The target is an acetyltransferase.

Target sequence: MQITQASLTDLEQIVAIERAGFTPKEAGSRQAFIDRINHFPETFLVAKVRDTVLGFICGPALVGDVIEDWMYEPGVKSASHPSSVMVLSLAVAPANRSQGIGSQLLTALSKVATNLGCRQLTLTCLVDRIPFYERNGYQNHGVATSTHANEVWYNMIKPL

Starting binder: ESALSKFIKGLFKLMDKIEDDPKAYSKEKAFEEYKKLLEKFKKEYEKEEDEEDEEEIKIALETLKDLFPNFLGDVFKEALKNQ

Modelled complex:
């Protein structure tokens, strides 16, 4: 297994993995993933065995401490002098879950974030995913400000 | 382009056809289209000594079986039980 930057040749499998892991309303669109591959490829990583994508992680490198809703929209590009990598999505294909691939993707992105001069990675997750991120060095910073919807999200931050 | 890469592309094209016109596809029709893709893959794979090993193909097939819509996923899972 190798972890590399995503390319457009990975797109179909990335979109399929996203759709397998999230509801239709939660899942990013095909166009959103095209945009992300093109705009922040250095922080868009795939775990692969030859031509098969097993999982992926992505997000822009920005100035700021927490995820905001505008970061999911098209056109977002990494800042020149970022402070954080904003993890927008982490997904592993169902057959490959519980094999440490998610943790390996988080670790690989942490190395990229350090090399970019970021001081942290930040994300939001549902309550049932908090133990997973805590095992990966993330700290629970409480309920996210986008909690007015039907779901409660938690800010998780990993210092580098 | 490897035989496995062509097979993966063919599977996603079949999924797109089913999503575009679901009334035109029965489980039987989807299974027949899948079998054609599999036969083409087997034929081309036999010509590609050492490009892909059987363990990598197994990983690919296990990964892909759960990525398709339920009815095509059921067809794919059933086909894998016969290996």
């Amino acid at each position: 297994m190798q972890i590399t930057q995503a390319s457009l040749t990975d797109l179909e499998q990335i979109v399929a993995i996203e759709r397998a892991g999230f509801t239709p309303k939660e899942a990013g669109s095909r166009q959103a993933f095209i945009d992300r591959i093109n705009h922040f490829p250095e922080t868009f990583l795939v775990a692969k065995v030859r031509d098969t994508v097993l999982g992926f992680i992505c997000g822009p490198a920005l100035v700021g401490d927490v995820i905001e809703d505008w970061m999911y929209e098209p056109g977002v590009k990494s800042a020149s002098h970022p402070s954080s990598v904003m993890v927008l999505s982490l997904a592993v294909a169902p057959a490959n879950r519980s094999q440490g691939i998610g943790s390996q993707l988080l670790t690989a992105l942490s190395k990229v974030a350090t090399n970019l001069g970021c001081r942290q990675l930040t994300l939001t997750c549902l309550v049932d995913r908090i133990p997973f991120y805590e095992r990966n060095g993330y700290q629970n910073h409480g309920v996210a400000t986008s909690t007015h919807a039907n779901e409660v999200w938690y800010n998780m931050i990993k210092p580098l | 382009e490897s035989a496995l890469s062509k097979f993966i592309k063919g599977l996603f094209k079949l999924m797109d056809k089913i999503e575009d016109d679901p009334k035109a596809y029965s489980k039987e029709k989807a299974f027949e289209e899948y079998k054609k893709l599999l036969e083409k893959f087997k034929k081309e794979y036999e010509k590609e000594e050492d490009e892909e090993d059987e363990e990598e193909i197994k990983i690919a097939l296990e990964t892909l079986k759960d990525l398709f819509p339920n009815f095509l996923g059921d067809v794919f899972k059933e086909a894998l039980k016969n290996q």

All structures and binding effects here are computed rather than measured.

The first step changes binder Glu54 to Asp, in a loop with no lasting target contact, and Asp66 to Gly, where helix 3 rests on target Pro94. The bottom line is improved predicted binding, and this design becomes the template, the best so far and the basis for further mutations. Gly66 only grazes Pro94, Asp54 stays free, and binder Ile8 picks up target Asp51. Removing a carboxylate from beside a nonpolar ring may help, though neither mutation is tested alone.

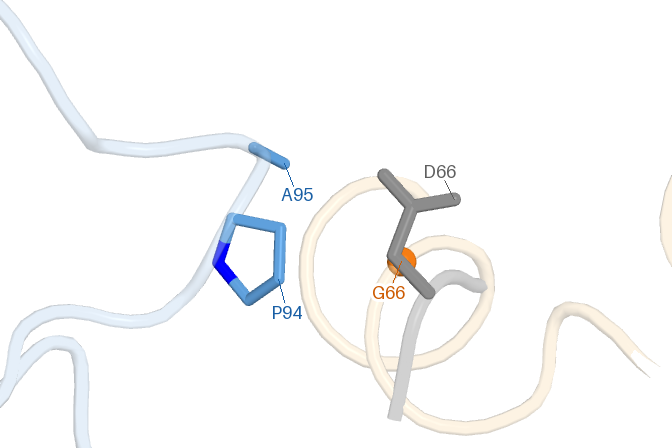
Asp66 to Gly near target Pro94 and Ala95, with the old side chain gray, the new orange and the target blue. Throughout, dashed lines are the polar contacts of just the one model drawn; only those that persist from model to model count as bonds in the text.

Next, binder Phe12 goes to Ser and Leu67 to Ala. Phe12, in helix 1, lies against target Glu12, Gln13 and Ala16, and Leu67 against target Ala16 and Ile17. With these mutations, the binder is expected to bind far less tightly. No reliable pose emerges, plausibly because two small side chains cannot cover that target helix.

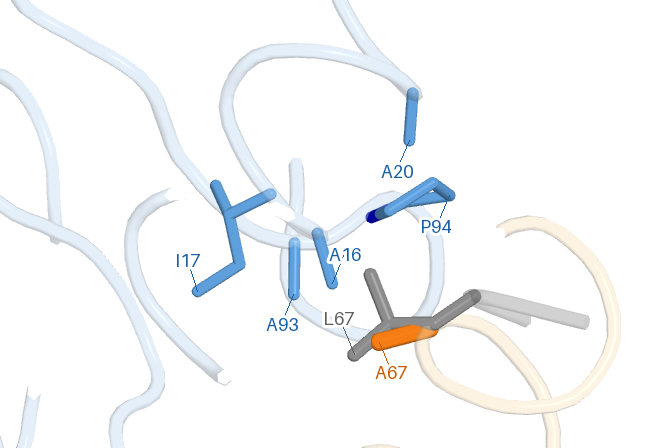
Leu67 to Ala near target Ala16 and Ile17.

Binder Leu4 to Ile and Ile8 to Lys alter residues that respectively skim target Asp51 and Thr52 and press on target Gln13 and Asp51. The modelled binder holds the target much more firmly, and both mutations enter the template. Lys8 hydrogen-bonds to the Asp51 backbone, while Ile4 has no stable contact. Binder Ser2 and Ser5 release Asp51, but binder Ile59 gains target Val49 and Leu54, and binder Thr63 also reaches Leu54. Better seating of helix 3 on the target strands may explain the gain.

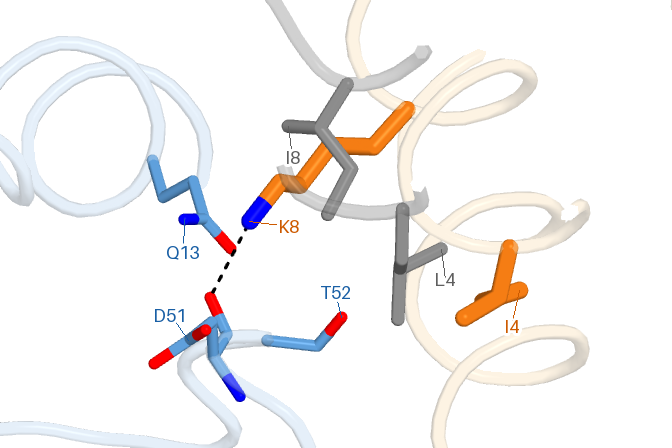
Ile8 to Lys and Leu4 to Ile near target Gln13, Asp51 and Thr52.

In binder helix 3, Glu56 to Tyr replaces a residue lying on target Val49 and Arg50, while Ala60 to Gly and Leu64 to Phe replace two on target Thr52. Swapping these in is predicted to leave a far weaker binder. Its placement is uncertain; the rings may crowd the strands while glycine loosens the helix.

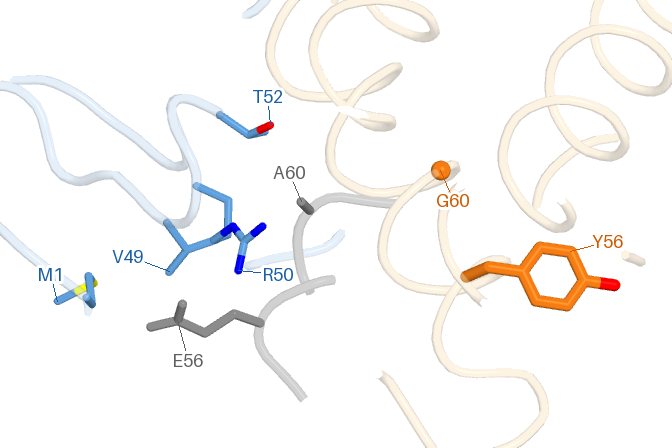
Glu56 to Tyr and Ala60 to Gly, laid onto the template pose near target Val49, Arg50 and Thr52.

Binder Lys8, bonded to the target Asp51 backbone, now goes to Tyr, and binder Glu56, on target Val49 and Arg50, to Ile. The net result is poorer predicted binding. Ile56 keeps both neighbours, but Tyr8 turns to target Glu12, Gln13 and Ala16. Binder Tyr45 gains a hydrogen bond to Asp51, perhaps outweighed as binder Glu48 nears that same acid and binder Thr63 loses target Leu54.

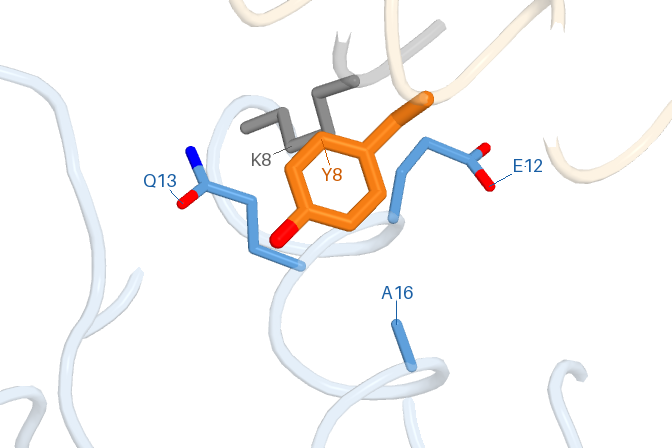
Lys8 to Tyr near target Glu12, Gln13 and Ala16, with the template laid onto the new pose.

Binder Met15 to Ile changes a residue brushing target Ala16, and Asp53 to Gln a loop residue salt-bridged to target Arg50. With this pair, binding is expected to be far less tight. There is no dependable pose, and losing the charge opposite Arg50 is one possible cause.

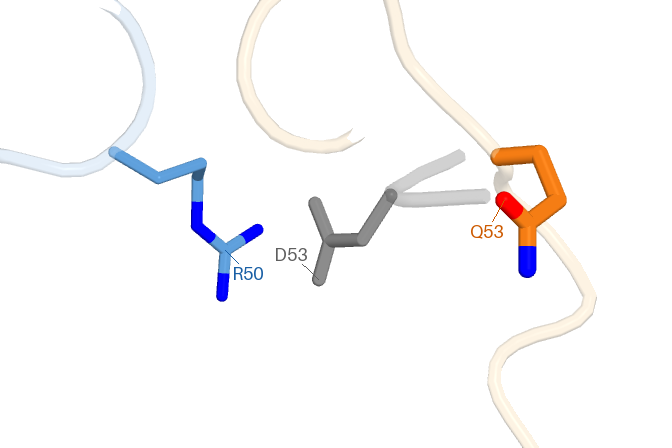
Asp53 to Gln, laid onto the template pose near target Arg50.

The next step takes binder Lys8 to Ile, Phe12 to Tyr and Glu62 to Gly. On the target, the first bonds to Asp51, the second covers Glu12, Gln13 and Ala16, and the third skims Ala95. The computed grip is much less firm. The pose moves, with Ile8 on target Glu12 and Gln13 and Tyr12 hydrogen-bonded to target Arg19, while binder Ile59 and Ala60 lose target Leu54 and Thr52. The new hydroxyl may draw the binder off the strands.

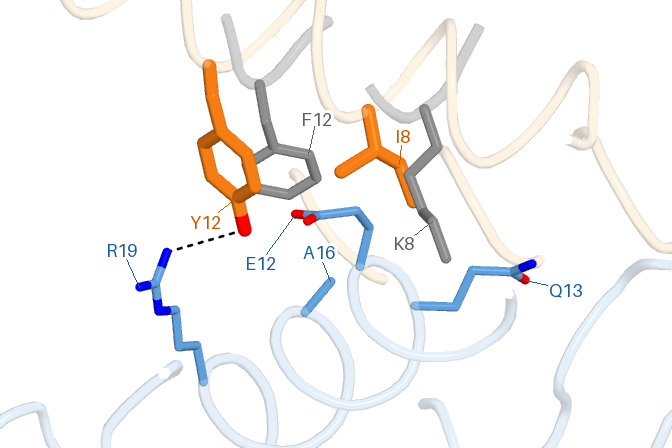
Phe12 to Tyr and Lys8 to Ile near target Glu12, Gln13 and Arg19, with the template laid onto the new pose.

Binder Phe12 to Ile revisits that helical patch, along with Asp53 to Gly at the bridge to target Arg50 and Asn70 to Asp against target Ala20. These swaps should leave a much weaker binder, by prediction. Asp70 keeps Ala20, but Ile12 reaches only target Glu12 and Gly53 loses its contact. Reduced packing and the missing bridge probably both contribute.

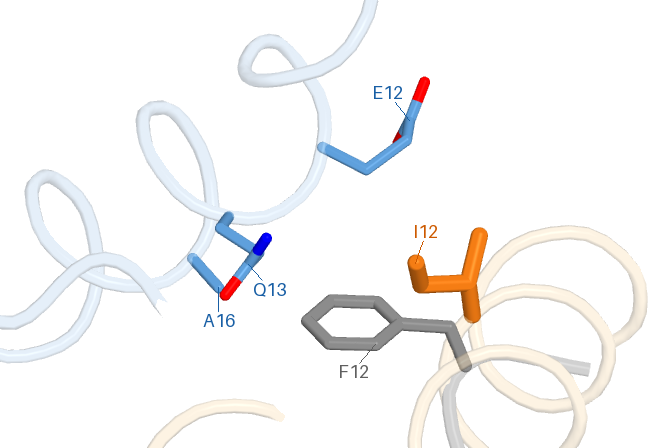
Phe12 to Ile near target Glu12, Gln13 and Ala16.

Binder Ser5 to Lys and Pro69 to Gly change residues without stable target contacts, while Lys8 to Ile changes the one bonded to target Asp51. The upshot is improved predicted binding, and all three join the template. Lys5 and Ile8 both lie against Asp51, Gly69 stays clear, and binder Asp16 is no longer close to target Glu12. Packing around Asp51 and less charge repulsion may more than repay the lost hydrogen bond.

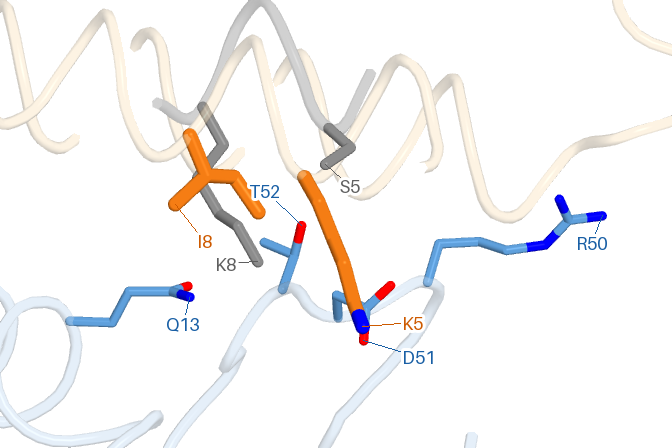
Lys8 to Ile and Ser5 to Lys near target Gln13 and Asp51.

Then come binder Ala60 to Lys, Glu62 to Asp and Thr63 to Val. Ala60 sits on target Thr52, Glu62 brushes target Ala95, and Thr63 touches target Thr52 and Leu54 while hydrogen-bonding to target Asn96. With these, the binder is expected to bind far less tightly. It finds no convincing pose. Lysine may be too large for the space, and valine lacks threonine's bonding hydroxyl.

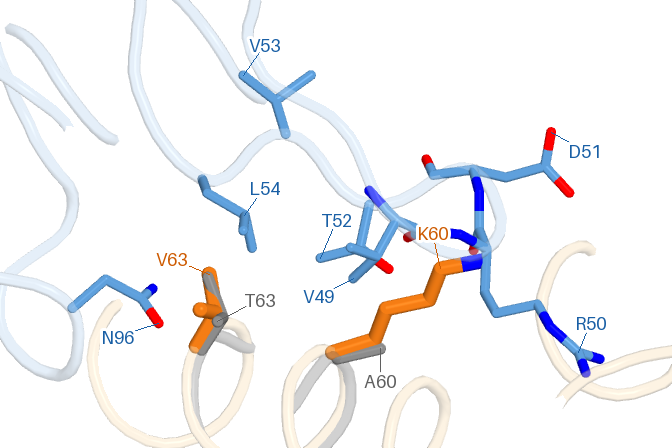
Thr63 to Val and Ala60 to Lys, laid onto the template pose near target Thr52, Leu54 and Asn96.

Binder Glu62, at the edge of target Ala95, goes to Pro, and binder Leu64, on target Thr52, to Met. The modelled binder holds on much less firmly. No trustworthy pose results; proline, lacking a backbone amide hydrogen, could disrupt helix 3, though methionine may share the blame.

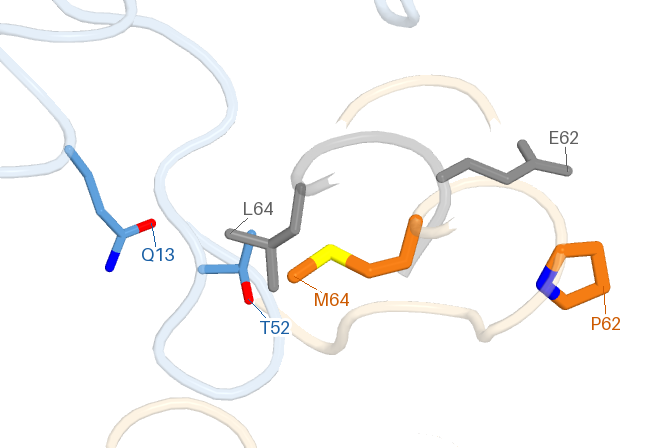
Leu64 to Met and Glu62 to Pro, laid onto the template pose near target Gln13 and Thr52.

Binder Thr63 to Ile and Leu64 to Ser alter two neighbours of target Thr52, the former also meeting target Leu54 and Asn96, while Asp74 to Gln alters one grazing target Arg19. The swaps are predicted to give a far weaker binder. The pose is unresolved, as might follow from removing both the hydroxyl for Asn96 and leucine's nonpolar bulk.

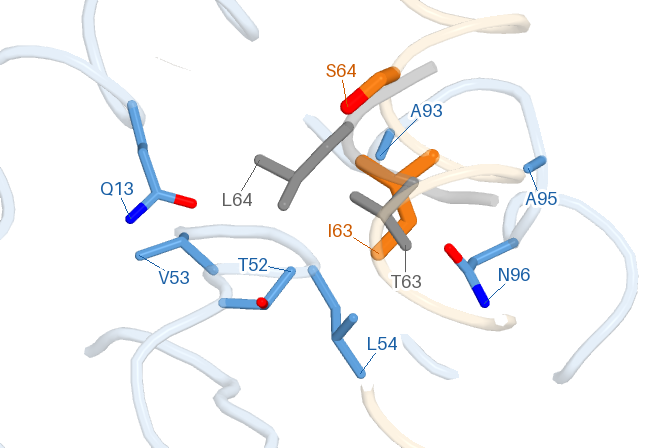
Thr63 to Ile and Leu64 to Ser near target Thr52, Leu54 and Asn96.

Next are binder Ile4 to Leu, Asn70 to Gln and Gly73 to Ala. Ile4 lightly touches target Arg50, Asp51 and Thr52, Asn70 rests on target Ala20, and Gly73 has no regular partner. The bottom line is much poorer predicted binding. The binder shifts, none of the new residues holds a contact, and binder Glu56 loses target Val49. The lost packing may matter, but hardly explains so large an effect.

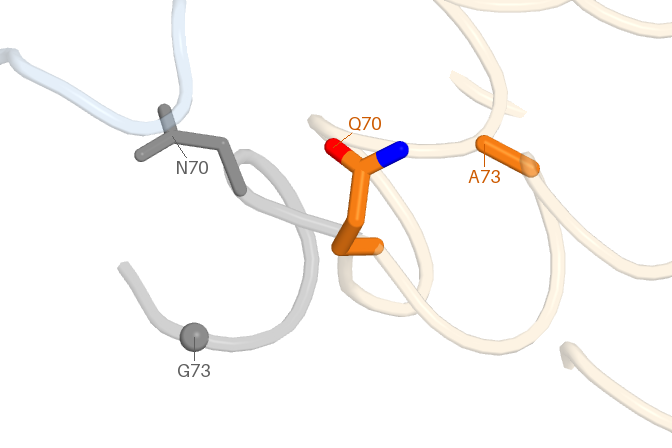
Asn70 to Gln and Gly73 to Ala, with the template laid onto the new pose and no target residue close enough to draw.

Binder Ile57 to Val, Ile59 to Lys and Ala60 to Phe replace the respective partners of target Arg50, of Val49 and Leu54, and of Thr52. With this set, much looser binding is expected. In a displaced pose, Val57 skims target Thr52, Lys59 moves to target Ala95 and Asn96, and Phe60 meets target Gln13, Ile17, Thr52 and Ala93. Binder Lys5 gains a salt bridge to target Asp51, yet binder Ile8, Phe12 and Thr63 all lose contacts. The new packing seems to come at the expense of a better fit.

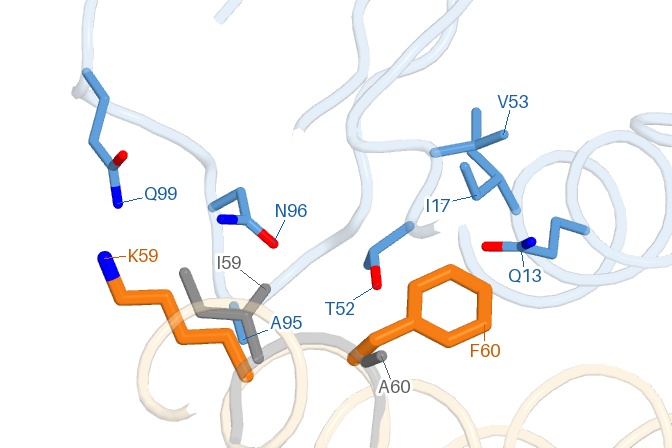
Ala60 to Phe and Ile59 to Lys near target Ile17, Thr52 and Asn96, with the template laid onto the new pose.

Binder Glu19, salt-bridged to target Arg19, goes to Gly, and binder Ala60, on target Thr52, to Ile. The predicted hold is far less firm. The binder cannot be placed reliably. Glycine cannot form the bridge, and a branched side chain may crowd Thr52.

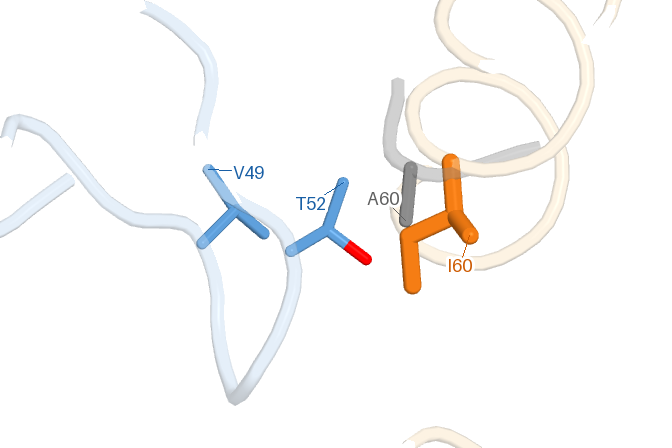
Ala60 to Ile near target Val49 and Thr52.

Binder Asp54 to Gly changes a free loop residue, and Glu56 to Arg reverses the charge beside target Val49 and Arg50. Swapping these in leaves a weaker binder in the prediction. Arg56 keeps Arg50 and salt-bridges to target Asp51, but the pose slides, taking binder Lys5 and Ile8 off Asp51. Arginine may be competing with helix 1 for that residue.

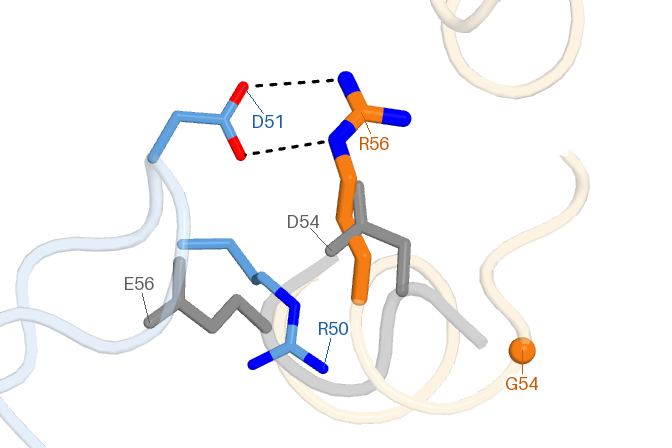
Glu56 to Arg and Asp54 to Gly near target Arg50 and Asp51, with the template laid onto the new pose.

Binder Lys5, against target Asp51, goes to Glu, and binder Leu64, against target Thr52, to Gln. The computed result is far poorer binding. No clear pose forms, perhaps because one mutation sets acid against acid and the other makes a packing residue polar.

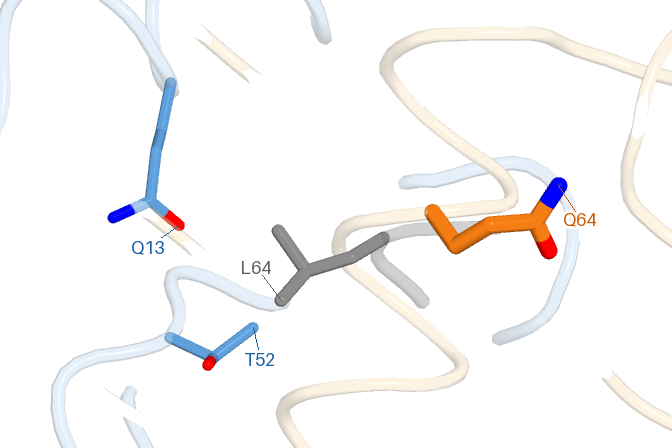
Leu64 to Gln, laid onto the template pose near target Gln13 and Thr52.

Binder Ile8, on target Asp51, goes to Phe, and binder Leu67, on target Ala16 and Ile17, to Ala. With both, the binder is expected to bind much less tightly. Its pose is undetermined, as with the earlier Leu67 to Ala. This suggests the leucine matters, although it is never changed alone.

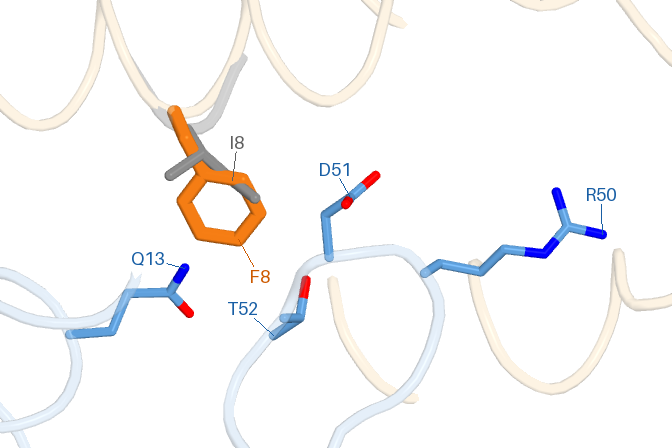
Ile8 to Phe, laid onto the template pose near target Gln13 and Asp51.

The best design, predicted to bind far better than the start and with a confidently modelled interface, carries Leu4 to Ile, Ser5 to Lys, Glu54 to Asp, Asp66 to Gly and Pro69 to Gly.

Final binder: ESAIKKFIKGLFKLMDKIEDDPKAYSKEKAFEEYKKLLEKFKKEYEKEEDEEDDEEIKIALETLKGLFGNFLGDVFKEALKNQ

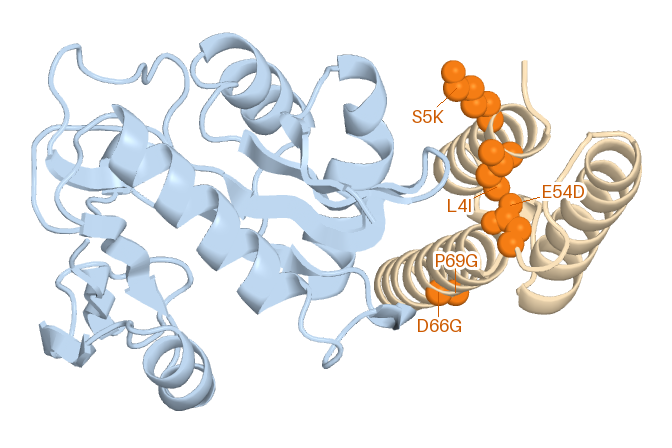
The final complex, with the target pale blue, the binder pale orange and side chains that differ from the start as orange spheres.

Because the mutations come in groups, preferences at single positions are inferences. The predictions favor a binder that covers the target helix from Glu12 to Ala20 with nonpolar Phe12 and Leu67, flanked by Asn70. Against the target strands, they favor aliphatic side chains at binder positions 57, 59 and 64, a small alanine at 60, and a threonine at 63 that both packs and hydrogen-bonds to target Asn96.

Around that core, they favor binder Ile4, Lys5 and Ile8 near target Asp51, where lysine at binder position 8 also serves. Acids suit binder positions 53 and 56 near target Arg50, and position 19 opposite target Arg19. The predictions disfavor bulk at binder position 60, smaller or more polar residues at 12, 64 and 67, proline at 62, and new contacts won by pulling the binder out of its seat.